Engineer: The target is an OsmC family protein from Pseudomonadota: MAIIRTGSAQWSGGIKDGKGAISTESGALSAYPYGFASRFENQKGSNPEELLGAAHAACFTMALSLILGGAGLTATDLQTSAKVSLEKKEAGYEITAVDLTLTGIVPGATPEQFAELADTAKANCPLSKVIRAAISLDATLKS

The starting binder is a nanobody: EVQLVESGGGLVQAGGSLRLSCVASGIISDSSVLAWYRQPPGNERDWVATIVRDKTFYADSVKGRFTVSRDNAKNTLYLQMNSLEPEDTATYYCWDVLRMIWGQGTLVTVSS

Predicted complex (target, then binder):
């Protein structure tokens, strides 16, 4: 039995001057504006790439918490960001990379243990499994 | 539904050895994160050892005495326990971390 979560979008008008809205089932976004300018021209609004970044960072962080627990460790703080690269290629726009940056406070972990478990989370989180773009991880264990 | 079944527990004298097995009904691969935990009588479940690919991790209390390993062809996780002490008395559980499933446990009793 699958767990189903729904996100949605609405759009009116042309690609350049149209207006879009993004909504999530939970209400985290409720008709939140996005459009050409917020995606390609660094203007106010949301965009698909930052939403993918947030989703991937969240998925990775949860997977890491699970894996740490499997190794007898519990983080007091995990902070993850994901930089999603959108590039114009010959055949059109493509997401080419997601670069994860992680800092963690994990009592009892060595830097080597933390790096290995974080790499395992990168490889095994569900979002990583659907992303074809290159995924990198820079993990730092804070003292 | 994947299931984990531990075996190999029993009564052993202090200083002795036991080898525990955990057989999975599903595929175990190098991407699996597999762990042993133990629950001493009247206490909480404590982490013992974990294997991820070719790397192993051990709780300080068992380091040097216990060795975790696996045989992916047999879908089996192992725990070799040497130099056993009465403090090692517990029910031992295997845990498939990514699947979030536990085995039913196997009892190890170490007598003085």
């Amino acid at each position: 039995m699958a767990i189903i979560r729904t996100g949605s979008a609405q759009w009116s008008g042309g690609i350049k001057d149209g207006k879009g809205a993004i909504s999530t089932e939970s209400g985290a976004l409720s008709a939140y504006p996005y459009g050409f300018a917020s995606r390609f021209e660094n203007q106010k609004g949301s965009n698909p790439e930052e939403l993918l970044g947030a989703a991937h960072a969240a998925c990775f962080t949860m997977a890491l918490s699970l894996i740490l627990g499997g190794a007898g460790l519990t983080a007091t703080d995990l902070q993850t960001s994901a930089k999603v690269s959108l590039e114009k290629k010959e055949a059109g726009y493509e997401i080419t990379a997601v670069d994860l940056t992680l800092t963690g406070i994990v009592p009892g972990a060595t830097p080597e243990q933390f790096a290995e478990l974080a790499d395992t989370a990168k490889a095994n989180c569900p979002l990583s499994k659907v992303i074809r773009a290159a995924i990198s991880l820079d993990a730092t264990l804070k003292s | 539904e994947v299931q984990l079944v531990e075996s190999g527990g029993g009564l052993v004298q202090a200083g002795g050895s036991l080898r525990l097995s955990c057989v999975a009904s599903g595929i175990i691969s190098d991407s699996s994160v597999l762990a042993w935990y133990r629950q001493p009588p009247g206490n909480e479940r404590d982490w013992v050892a974990t294997i991820v690919r070719d790397k192993t991790f051990y709780a300080d209390s068992v380091k040097g005495r216990f060795t975790v390993s696996r045989d992916n062809a047999k879908n089996t996780l192992y725990l070799q326990m040497n130099s056993l002490e009465p403090e090692d008395t517990a029910t031992y559980y295997c845990w498939d971390v990514l699947r979030m499933i536990w085995g039913q446990g196997t009892l190890v009793t170490v007598s003085s």

Where do they meet?

Analyst: On a mostly helical surface. With each chain numbered sequentially, the binder's CDR3 covers target Leu66 and Ile67, while its CDR2 reaches the helix bearing Gln113, Glu116, Leu117, Asp119 and Thr120. Binder Tyr37, Trp47 and Thr50 hydrogen-bond to the target backbone at Gly69 or Gly70. All structures and binding changes here are computed by a model, not measured.

Engineer: What does Val97Leu do in the binder's CDR3?

Analyst: It is predicted to be strongly deleterious. Val97 rests against target Leu66, Ile67 and Gly70, whereas the mutant has no reliable docking arrangement. The longer side chain may not fit this version of the interface.

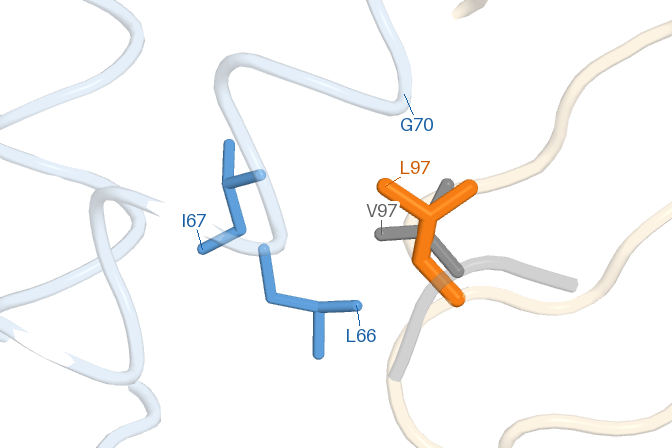
Val97Leu beside target Leu66, Ile67 and Gly70, with the old side chain gray, the new one orange and target residues blue. Each close-up shows one of several predicted models, with close polar atoms joined by dashes; the text goes by what most predictions agree on, which may be fewer bonds.

Engineer: And combined with a CDR2 substitution, as Lys55Arg/Val97Leu?

Analyst: Predicted binding is again greatly reduced. Lys55 lies against target Glu116, and arginine keeps its charge, but the mutant cannot be placed with confidence. Val97Leu does that alone, so we learn little about arginine.

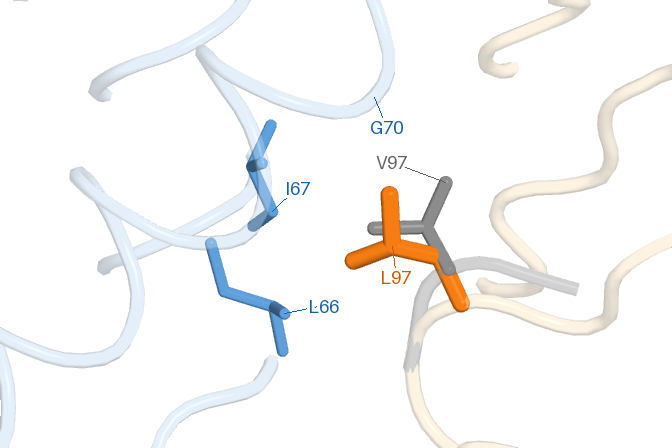
Val97Leu with target Leu66, Ile67 and Gly70.

Engineer: What about an aromatic residue, Val97Tyr?

Analyst: The predicted effect is strongly negative. No dependable complex emerges; a large ring may be hard to accommodate where valine meets target Leu66, Ile67 and Gly70.

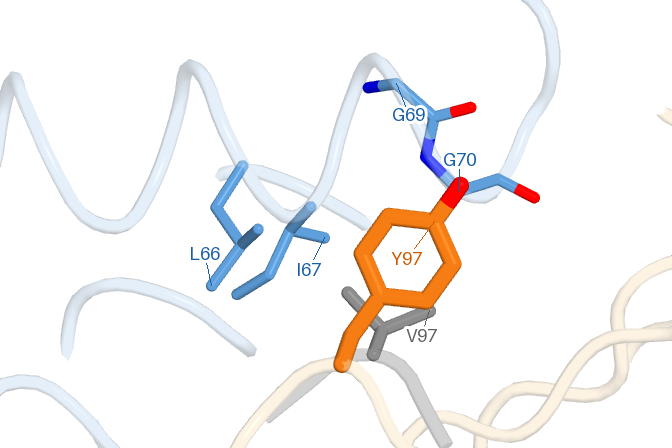
Val97Tyr near target Leu66, Ile67, Gly69 and Gly70.

Engineer: How does Phe57Tyr fare in CDR2?

Analyst: It is predicted to be about neutral. Phe57 contacts target Gln113, Glu116 and Leu117. Tyrosine keeps only Gln113, but binder Lys55 gains a salt bridge to target Glu112, perhaps compensating. The starting design remains the running best.

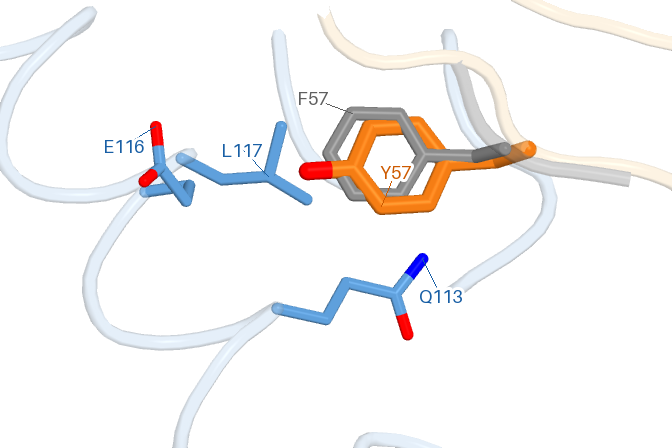
Phe57Tyr beside target Gln113, Glu116 and Leu117.

Engineer: And Phe57Thr?

Analyst: That mutant is predicted to bind far worse. Its placement is uncertain, but threonine is probably too small to replace the ring's coverage of target Gln113 and Leu117.

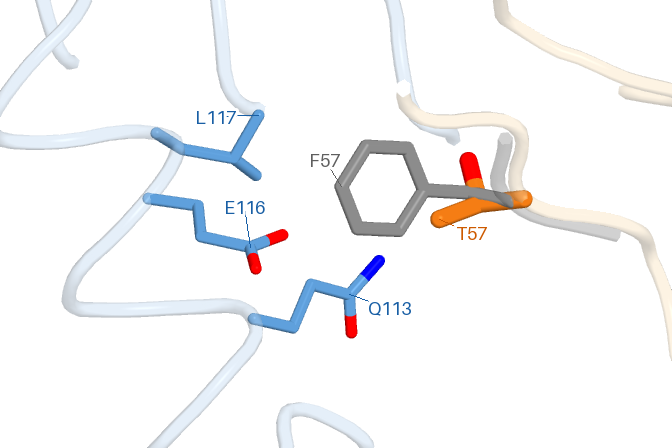
Phe57Thr with target Gln113, Glu116 and Leu117.

Engineer: What happens with Arg53Ser/Val97Phe?

Analyst: The pair is expected to hurt badly, and yields no credible binding mode. Serine cannot form the salt bridges Arg53 makes with target Glu116 and Asp119, while phenylalanine adds bulk near Gly70. Either could be responsible.

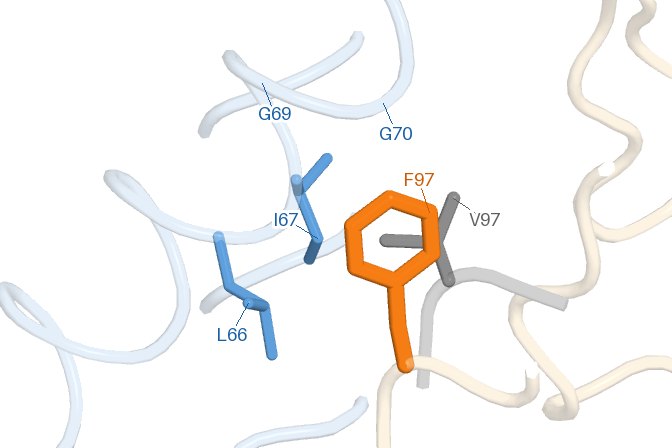
Val97Phe near target Leu66, Ile67, Gly69 and Gly70.

Engineer: How about Lys55Leu/Leu98Ile?

Analyst: Predicted binding is improved, making this the running best. Leu55 keeps lysine's contact with target Glu116 and adds Gln113, while Ile98 touches Ile67 and Asn124 as leucine does. Elsewhere, binder Ser31 gains a backbone hydrogen bond to target Asn124, Val33 reaches Ile67, and Val52 reaches Leu117, though Tyr37 loses its bond to Gly69. The binder seems to settle differently, and neither substitution can take sole credit.

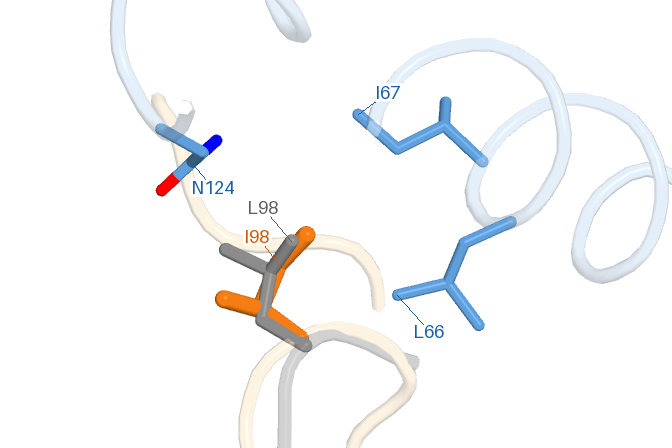
Leu98Ile beside target Leu66, Ile67 and Asn124.

Engineer: On that running best, what does Arg53Val do?

Analyst: It is predicted to be deleterious. Arg53 forms a salt bridge with target Asp119 here, whereas valine only grazes Glu116 and Thr120. This acidic patch appears to suit a long, positive side chain.

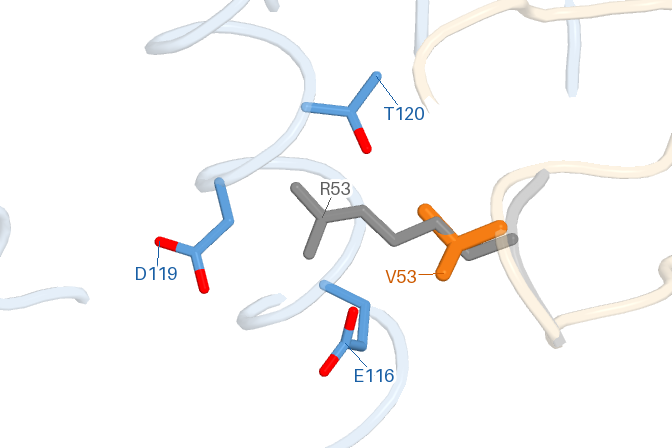
Arg53Val with target Glu116, Asp119 and Thr120.

Engineer: And Phe57Ser?

Analyst: The mutant is predicted to bind much worse. Phe57 now covers target Ala71, Gln113 and Leu117; serine just brushes the first two. Binder Tyr37 regains its hydrogen bond to Gly69, but that apparently cannot replace the ring's packing.

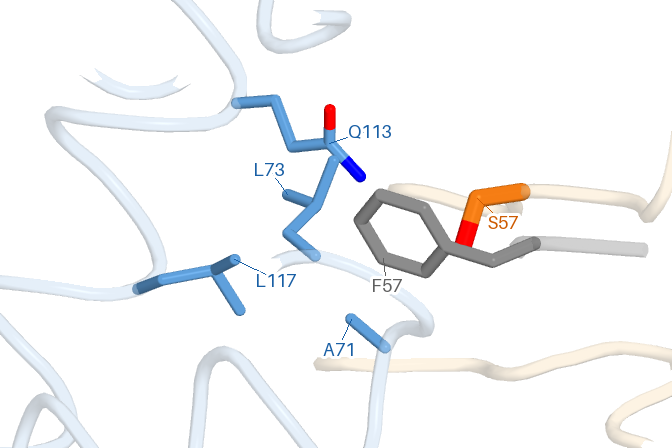
Phe57Ser near target Ala71, Leu73, Gln113 and Leu117.

Engineer: What about Ser31Asn in CDR1?

Analyst: It is predicted to be beneficial and becomes the running best. Asparagine preserves the backbone hydrogen bond to target Asn124 and also leans on Ala123, while binder Arg53 gains contact with Thr120. The extra reach plausibly fills out this edge of the site.

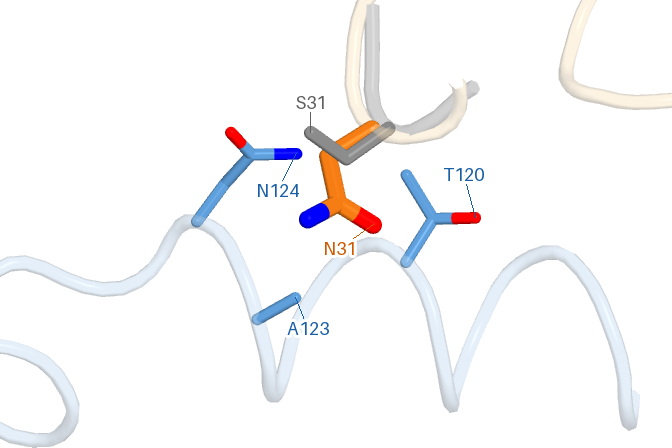
Ser31Asn beside target Thr120, Ala123 and Asn124.

Engineer: How does Val52Tyr in CDR2 compare?

Analyst: Predicted binding is sharply reduced. Tyrosine retains valine's contacts with target Leu117 and Thr120 and adds Glu116. However, binder Asn31 loses Ala123 and Asn124, and Val33 loses Ile67. The ring may wedge CDR1 away, so a local gain comes at a wider cost.

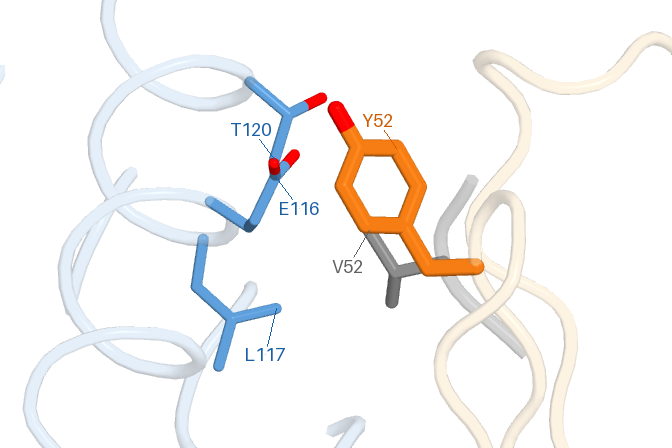
Val52Tyr with target Glu116, Leu117 and Thr120.

Engineer: And Arg53Asn/Phe57Asn?

Analyst: The predicted effect is strongly negative, with no trustworthy complex. The pair removes both the charge facing target Glu116 and Asp119 and the ring covering Ala71, Gln113 and Leu117. That fits the single substitutions at these positions, though their shares cannot be separated.

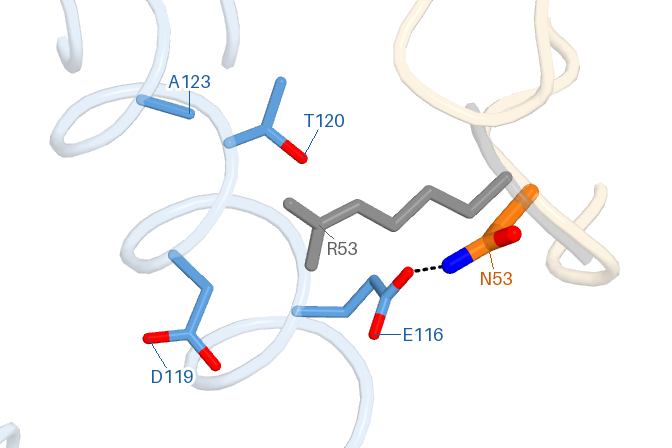
Arg53Asn near target Glu116, Asp119, Thr120 and Ala123.

Engineer: What does Thr50Asp/Ile98Leu do?

Analyst: It is expected to hurt greatly, leaving the docking unresolved. Thr50, in CDR2, hydrogen-bonds to the backbone of target Gly70 and sits against Ala71, where a charge could be costly to bury. Restoring Leu98 might also disturb the fit at Ile67 and Asn124. Neither cause is isolated.

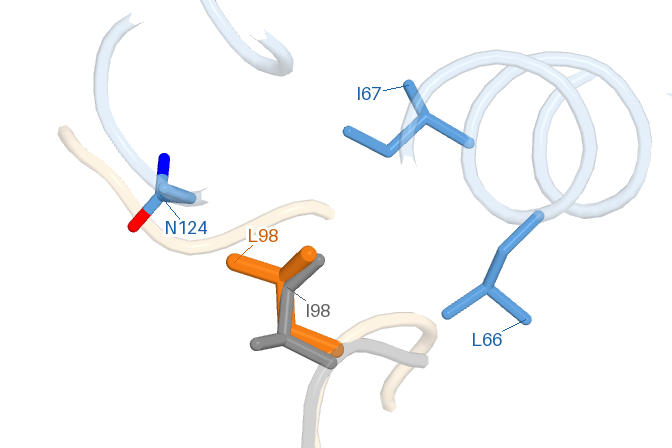
Ile98Leu beside target Leu66, Ile67 and Asn124.

Engineer: What about Val97Leu on the present running best?

Analyst: Here it is predicted to bind better, and it is carried forward. Valine touches target Leu66 and Gly70; leucine touches Leu66 and Ile67, a good hydrophobic match. Binder Arg53 loses packing against Thr120, and Met100 against Leu66, so contacts alone don't fully explain the gain. The same substitution is strongly deleterious in predictions for the starting design, suggesting that Ser31Asn, Lys55Leu or Leu98Ile, alone or together, alters what fits here.

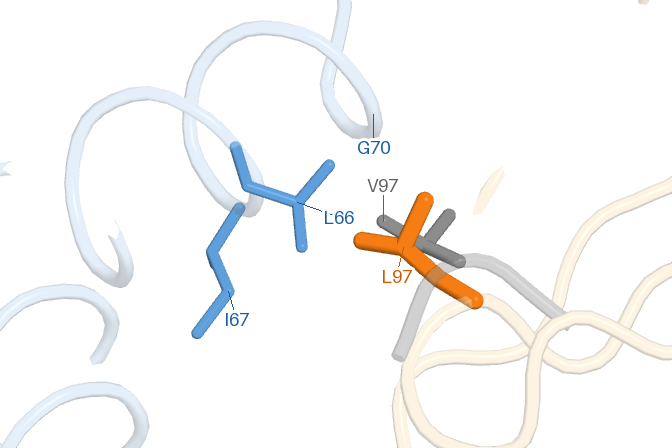
Val97Leu among target Leu66, Ile67 and Gly70.

Engineer: And Thr50Trp?

Analyst: It is predicted to be severely deleterious. The mutant has no convincing placement. Threonine lies close against target Gly70 and Ala71, probably leaving too little room for tryptophan, which also lacks its hydroxyl.

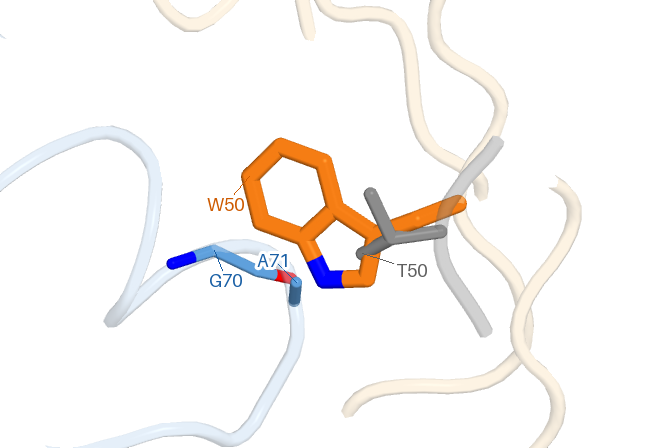
Thr50Trp with target Gly70 and Ala71.

Engineer: How does Leu97Phe fare?

Analyst: Predicted binding is reduced. Phenylalanine trades leucine's contacts with target Leu66 and Ile67 for Gly70, while binder Thr50 loses Ala71 and Ile98 loses Ile67. The rigid ring seems to disrupt neighboring packing.

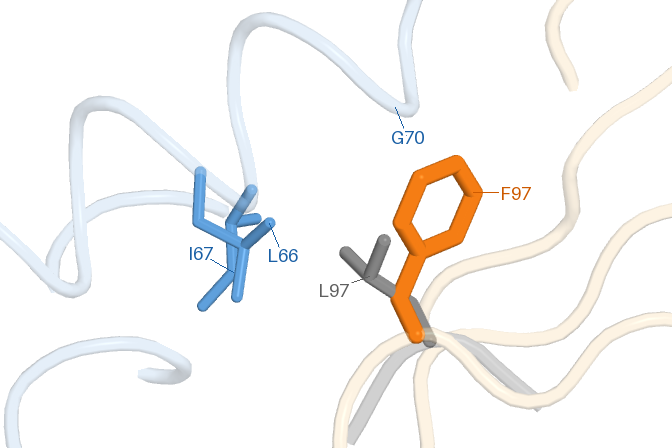
Leu97Phe beside target Leu66, Ile67 and Gly70.

Engineer: Which design is best overall?

Analyst: The one carrying Ser31Asn/Lys55Leu/Val97Leu/Leu98Ile. It is predicted to bind far better than the start, with a confidently modelled interface.

Its sequence is: EVQLVESGGGLVQAGGSLRLSCVASGIISDNSVLAWYRQPPGNERDWVATIVRDLTFYADSVKGRFTVSRDNAKNTLYLQMNSLEPEDTATYYCWDLIRMIWGQGTLVTVSS

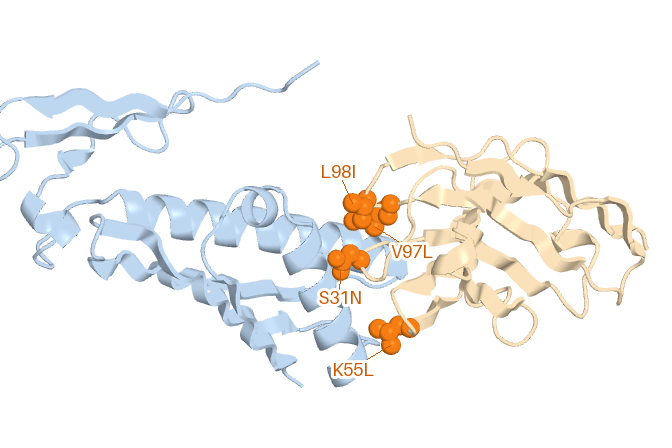
The whole final complex, with the target pale blue, the binder pale orange and side chains that differ from the start as orange spheres.

Engineer: So what does this target want from a binder?

Analyst: The predictions favor aliphatic packing on target Leu66 and Ile67, with binder Leu97 covering both and Val33 and Ile98 meeting Ile67. Leucine at 97 is favored only alongside the other retained substitutions.

Along the target's other helix, they favor a compact Val52 and an aromatic residue at 57 near Leu117, a positive Arg53 facing Glu116 and Asp119, and Asn31 at Ala123 and Asn124. Leu55 suits the surface by Gln113, though its benefit is seen only together with Ile98. Binder Trp47 and a small, uncharged Thr50 supply hydrogen bonds to the Gly70 backbone.

They argue against bulky rings at 50, 52 and 97, small polar residues at 57, and giving up the arginine at 53.